Client: The target is UDP-N-acetylglucosamine 2-epimerase, with this sequence: MRKICVVTGTRAEYGLLRFMIERIRNSPKLDLQVIAAGMHLSPEFGLTYREIEKDGFRIDRKVEMLLSSDTSVGIAKSMGLAMIGFADVFDELKPDLLLVLGDRYEIFAASSSAMITRIPIAHLHGGEITEGAFDEAIRHSITKMSHIHFVAT

The starting minibinder is: MTAKELIKKFREAKKLMKKDPYKGTKENYLLYVAYLEDPDGMTKKEKKAVLKAHMDVQEEQMKEFQ

Modelled complex:
């Protein structure tokens, strides 16, 4: 069965991903893997990974990445921690495909680690949840790293 | 589901995107999972065509949510 690894970093991302997570879990042909990262693991934002568990989905790994600093240096360092964590998690879970949605920096980190570790990437657009100064640059970068684009050509 | 059936449904999802972007987005996501379930039943050319249809829906999504 193909292992589909879904990464979610925020409650908003999870809200859109939930449709696919449920469909993948119920598939007789696909194996679901769920990674919670980013704001899902923030005590200050209510540990929103608990909503994933409340919906009946198992979280296979949590990637601790948050620093208390919200400066650009702090965010860059948090991305570094995320990339380190994702590299180890991908080696353990050995997904056949990474499924990511949106353009947040934790999604960029997951995609970057997956690209280097030769895991194909499916990148979906978040629509109503994608905003910010870096969103377009990150989105284009992840799209270029996406295995689905390279396979399609 | 065959490649022809998936392409037809993606094209319907593109039309739905223009009418109701939330429903169009959801349908596109679910059709993509259906594609992931049966890649072995498709030729390389068929996979390329299916993925093109999926990407066209995402392109329409970007227009609707700009």

Consultant: Every structure and binding outcome we discuss is computed rather than measured.

Client: What does L30M+Q58V do to the binder?

Consultant: Predicted affinity falls, so the starting design remains the current lead. M30 reaches beyond target F19 to M20 and R23, but V58 trades glutamine's hydrogen bond to the target H125 backbone for packing against H147. The binder shifts, and its Y29 also loses its bond to that backbone.

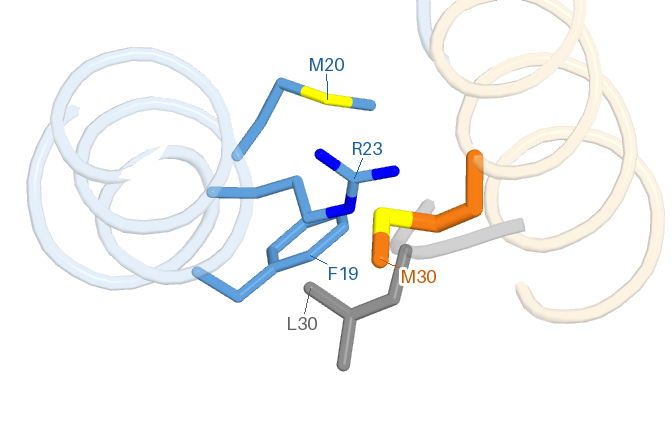
L30M beside target F19, M20 and R23, with the old side chain gray, the new one orange and target residues blue. Each close-up shows one of several predicted models, with close polar atoms joined by dashes; the description keeps to bonds found in a majority of the models.

Client: What about P39T+Q61F?

Consultant: This mutant is predicted to be strongly deleterious. P39 lies against target R2, and Q61 hydrogen-bonds to the target H125 backbone, which a phenylalanine side chain cannot do. No reliable binding arrangement emerges, so the new contacts are unknown.

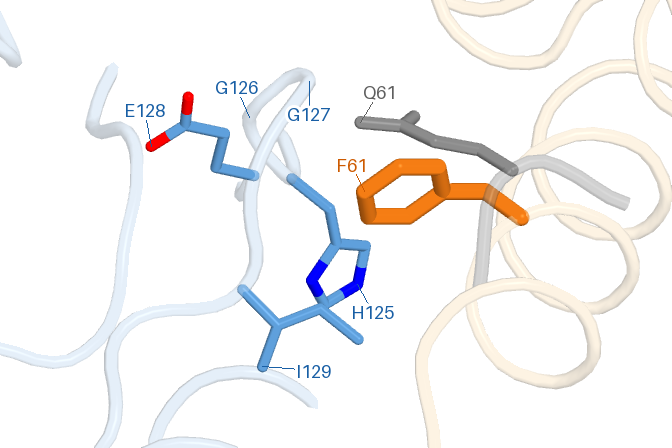
Q61F with target H125, G127 and E128.

Client: And Y22M+Y29N+V33Y?

Consultant: Predicted affinity falls steeply, and the binder cannot be placed with confidence. Y22 only grazes target E128, but Y29 and V33 cover a hydrophobic patch including target M20, I24, L101 and L124. Asparagine may underfill it while tyrosine at 33 crowds it.

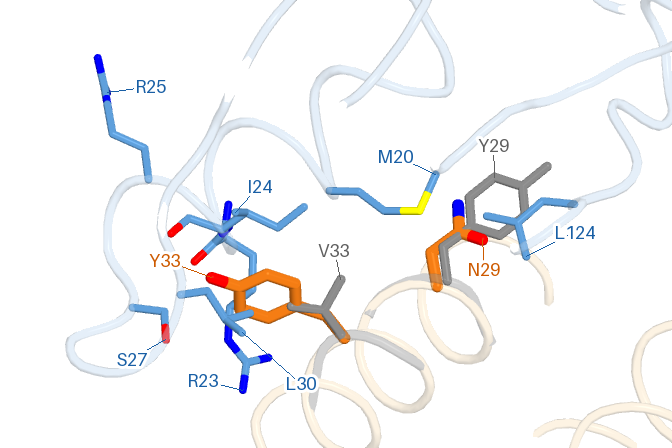
Y29N+V33Y overlaid on the earlier pose, with target M20, R23, I24 and L124.

Client: How does L36Y+L51K+F65Y fare?

Consultant: It is expected to reduce affinity greatly, leaving the pose uncertain. In the current lead, L36 nestles against target L30 and L97, F65 rests on target G127 and E128, and L51 makes no lasting contact. Tyrosine may fit the leucine site poorly, though no edit is isolated.

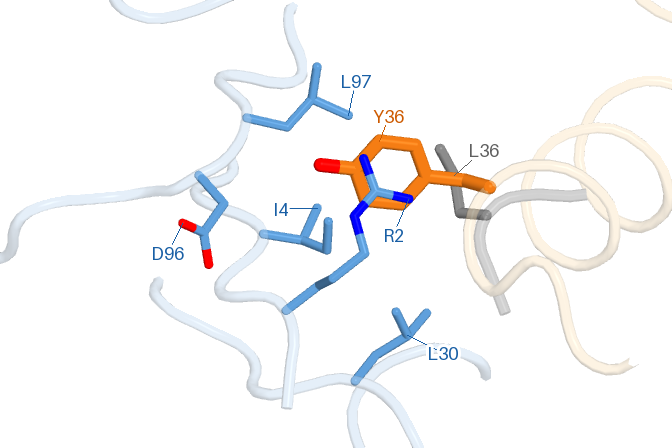
L36Y overlaid on the earlier pose, with target R2, L30 and L97.

Client: What happens with Y29L+V33M?

Consultant: Predicted affinity drops sharply, with no dependable pose. Both replacements are hydrophobic, but leucine cannot reproduce Y29's hydrogen bond to the target H125 backbone, and methionine may be too long for V33's place against target M20, R23 and I24.

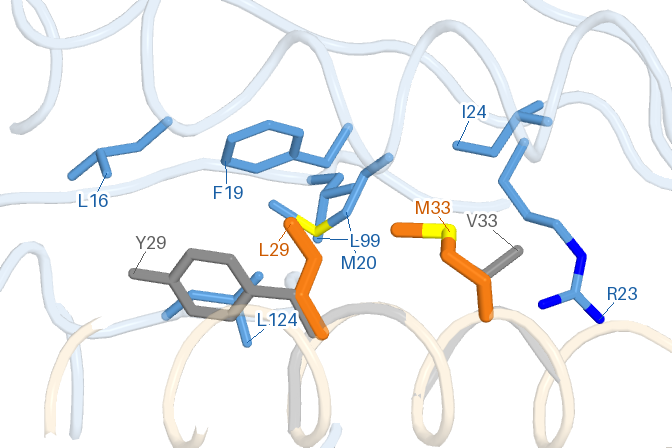
Y29L+V33M overlaid on the earlier pose, with target M20, R23, I24 and L124.

Client: And Y22H+Y32L?

Consultant: This pair is predicted to be beneficial and becomes the current lead. H22 brushes target E128, much as tyrosine does. Where Y32 presses on target A122, L32 only skims L99, A122 and L124, and binder Q58 gains a hydrogen bond to the target H123 backbone. The smaller residue at 32 may let the binder settle better.

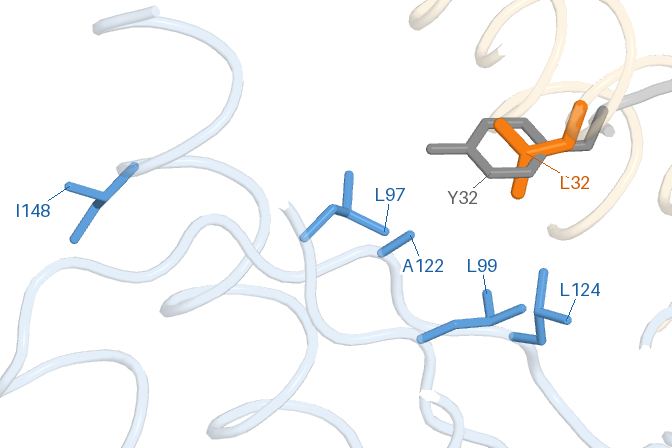
Y32L with target L99, A122 and L124.

Client: What does G24A+P39Q do?

Consultant: Predicted affinity rises, and both edits carry forward. Q39 lies against target R2, which P39 no longer touches steadily in the preceding lead. Position 24 makes no lasting contact either way. Replacing glycine and proline may also stabilize the binder's second helix.

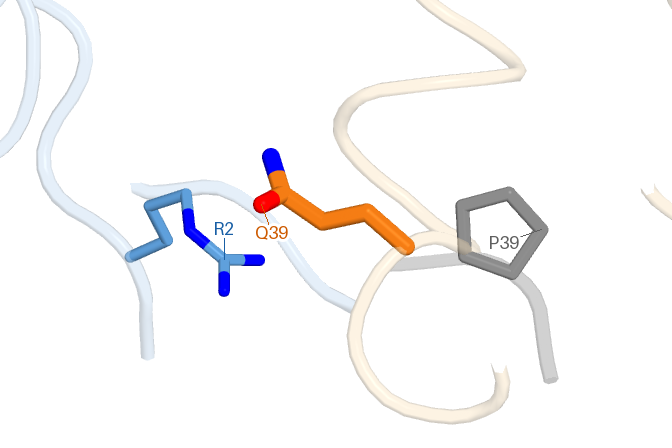
P39Q with target R2.

Client: How about V33Y+E37A?

Consultant: It is predicted to be severely deleterious, with no trustworthy placement. Alanine removes the carboxylate through which E37 forms a salt bridge with target R23 and a hydrogen bond with S27. Tyrosine may again be too bulky for V33's spot against target R23 and I24.

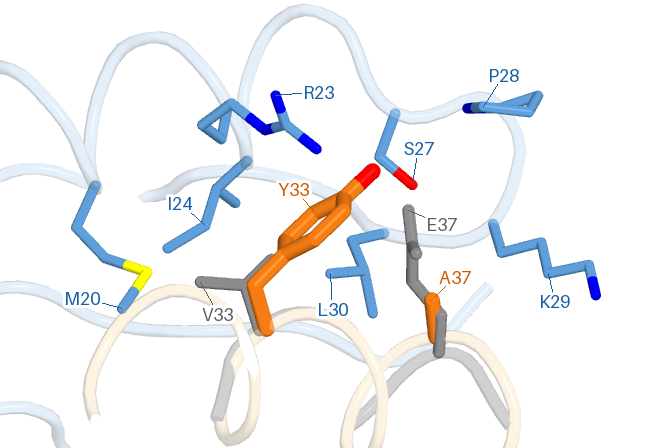
V33Y+E37A with target R23, I24 and S27.

Client: And H22N+L32W?

Consultant: Predicted affinity falls a long way. N22 loses the hydrogen bond that H22 now makes to target E128. W32 packs against target A122 and F150, but binder Y29, L30 and E37 each give up some packing. The large ring may disturb how the helix sits.

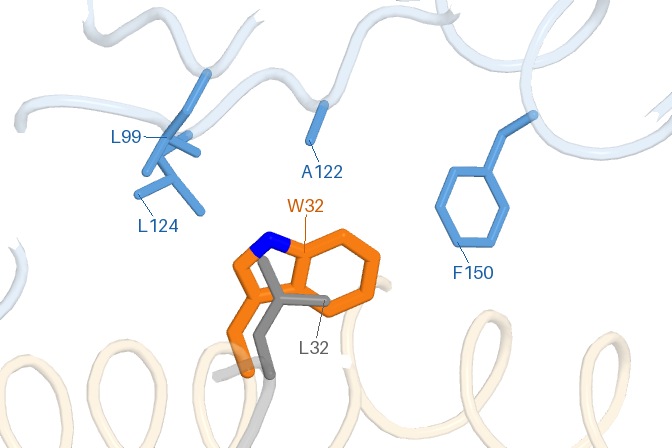
L32W with target A122 and F150.

Client: What comes of L36H+F65Y?

Consultant: The pair is expected to reduce affinity markedly. H36 keeps target L97 but loses leucine's packing on target L30 and the backbone hydrogen bond with R2, suggesting that a polar ring suits this site poorly. Y65 gains a hydrogen bond to the target G127 backbone, while binder Y29 switches its bond from target H125 to H123.

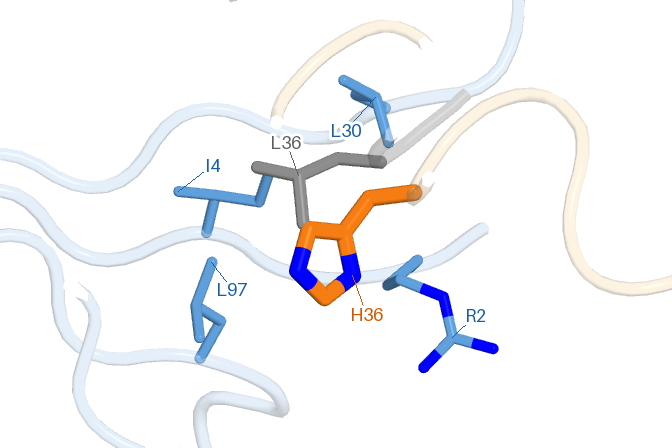
L36H with target R2, L30 and L97.

Client: What about K26L+Y29R+Q39R?

Consultant: This mutant is expected to enhance affinity and becomes the current lead. L26 offers target F19 a fully hydrophobic partner in place of lysine. R29 retains tyrosine's packing on target M20 and L124 and its bond to the H125 backbone, adding a salt bridge with E128. R39 gains a hydrogen bond to the target T153 backbone, despite sitting near the like charge of R2. No single edit can take the credit.

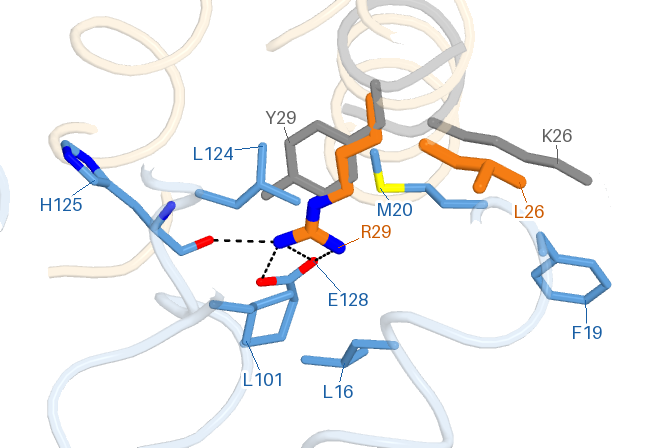
K26L+Y29R with target F19, M20, H125 and E128.

Client: And L26H+R29K?

Consultant: Predicted affinity falls. H26 still contacts target F19, but binder K29 hydrogen-bonds to the target L16 backbone, abandoning L124, H125 and E128. Binder E37 also loses its salt bridge with target R23. Positive charge alone seems insufficient at 29.

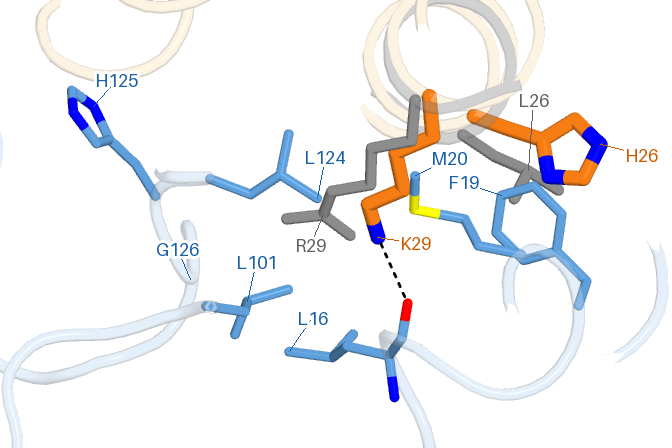
L26H+R29K with target L16, F19, M20 and H125.

Client: How does R29Y+R39M compare?

Consultant: It is predicted to be neutral, so the current lead stays. Y29 lacks the salt bridge but packs against target M20, L101 and L124 and keeps the H125 backbone bond. M39 still touches target R2, shedding both the T153 bond and the charge repulsion. Neither arginine appears essential, although the edits could offset each other.

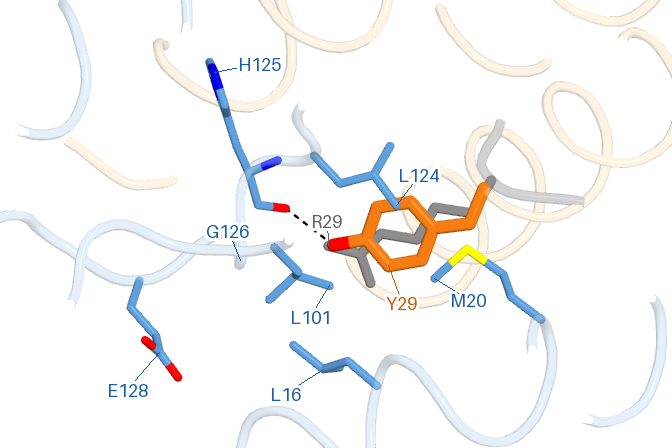
R29Y with target M20, L101, L124, H125 and E128.

Client: What of D40G+L51I+Q58S?

Consultant: Predicted affinity is essentially unchanged, and the edits are not kept. G40 loses a salt bridge with target R2, I51 preserves leucine's contact with target F150, and S58 loses glutamine's hydrogen bonds to the target H123 and H125 backbone. Those polar contacts seem dispensable in this combination.

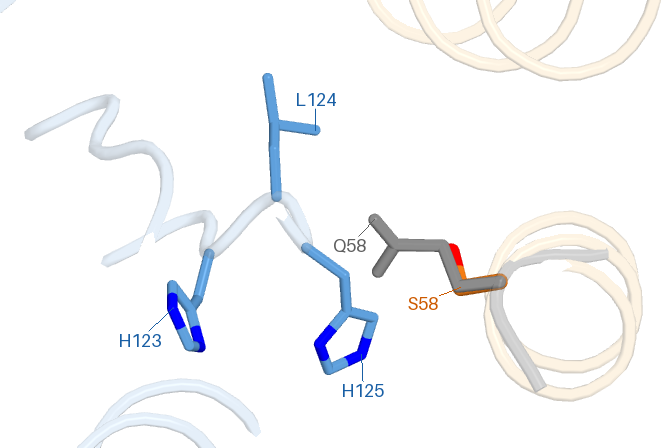
Q58S with target H123, L124 and H125.

Client: And E37D+D38E?

Consultant: The swap is predicted to be highly deleterious, and no convincing pose remains. In the current lead, E37 pairs with target R23 and D38 with target K29. Both charges are preserved, so side-chain length probably matters.

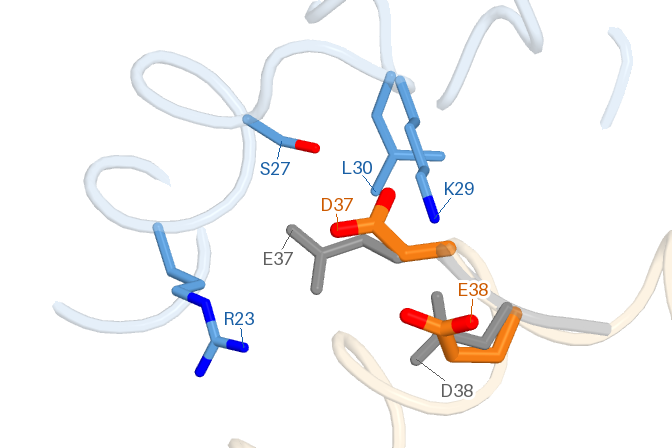
E37D+D38E overlaid on the earlier pose, with target R23, S27 and K29.

Client: What does L30Y+A34W+R39Y give?

Consultant: It is expected to reduce affinity. Y30 leans on target R23, leaving leucine's hydrophobic partners F19 and M20. W34, like alanine, hardly reaches target R23, and Y39 keeps target R2 but loses the T153 bond. The added bulk apparently buys little useful packing.

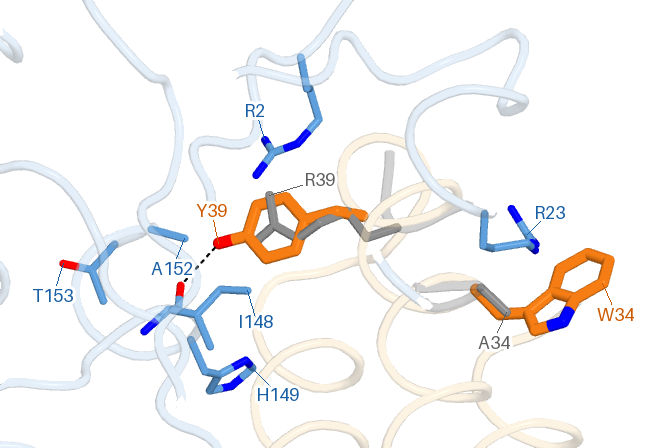
A34W+R39Y with target R2, R23 and T153.

Client: How about L30F+E37I+M62Q?

Consultant: Predicted affinity plunges, and the binder's position becomes uncertain. Isoleucine cannot replace E37's polar bonds to target R23 and S27, a plausible cause. Disturbing binder L30 on target F19 and M20, or binder M62 on target H125 and R139, may contribute.

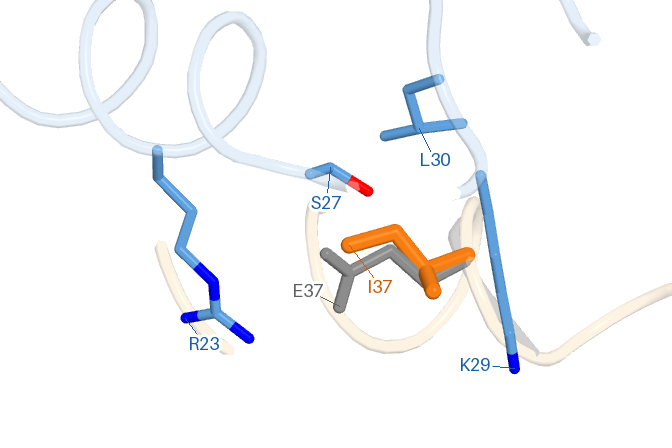
E37I overlaid on the earlier pose, with target R23, S27 and L30.

Client: And H22K+R39Q+Q58V?

Consultant: This mutant is predicted to be strongly deleterious. K22 loses a faint contact with target E128, and Q39 loses the target T153 bond. V58 touches target H125 without glutamine's hydrogen bonds, and binder Q61 loses its bonds to target H125 and E128. Since serine is tolerated at 58, valine's branched shape may matter more than that position's missing bonds.

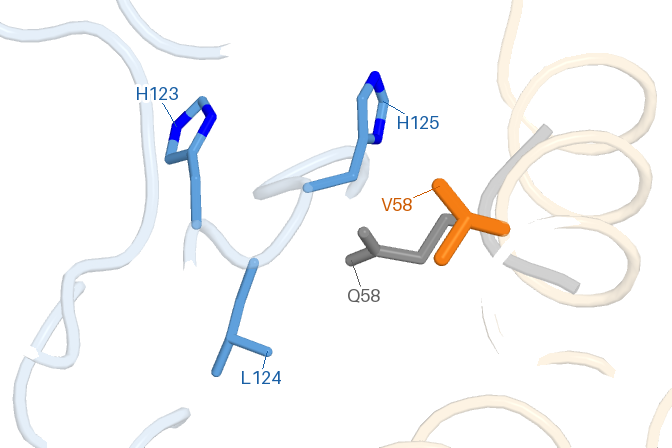
Q58V with target H123, L124 and H125.

Client: Which design is best overall?

Consultant: The current lead, whose predicted affinity is far above the start's. It carries Y22H+G24A+K26L+Y29R+Y32L+P39R: MTAKELIKKFREAKKLMKKDPHKATLENRLLLVAYLEDRDGMTKKEKKAVLKAHMDVQEEQMKEFQ

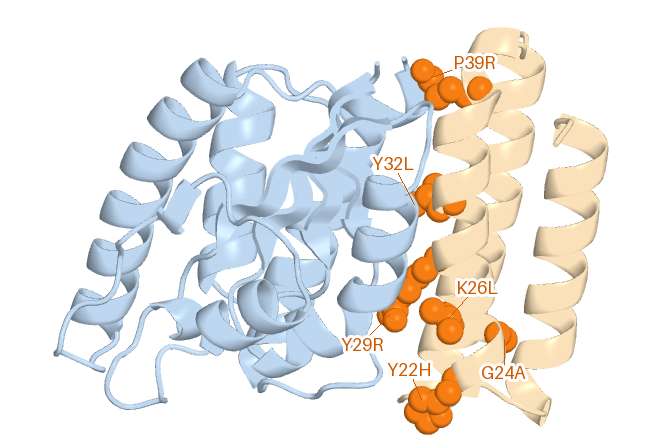
The final complex, with the target pale blue, the binder pale orange and side chains that differ from the start as orange spheres.

Client: What does this target want from a binder?

Consultant: The predictions favor a second helix with a compact hydrophobic face: L26, L30 and V33 over target F19, M20 and I24, and L32 and L36 toward target F150 and L97. Binder position 29 suits arginine or tyrosine, which both pack and hydrogen-bond to the target H125 backbone. Binder E37 and D38 supply acids that reach target R23 and K29. On the third helix, Q58 and Q61 provide hydrogen bonds and M62 and F65 packing, around the target loop from H125 to E128. Binder position 39 is more permissive.

Because the edits come in groups, the cautions are inferences. The predictions disfavor large rings at binder positions 30, 32, 33 and 36, asparagine, leucine or lysine at 29, valine at 58, and replacing E37, even with aspartate.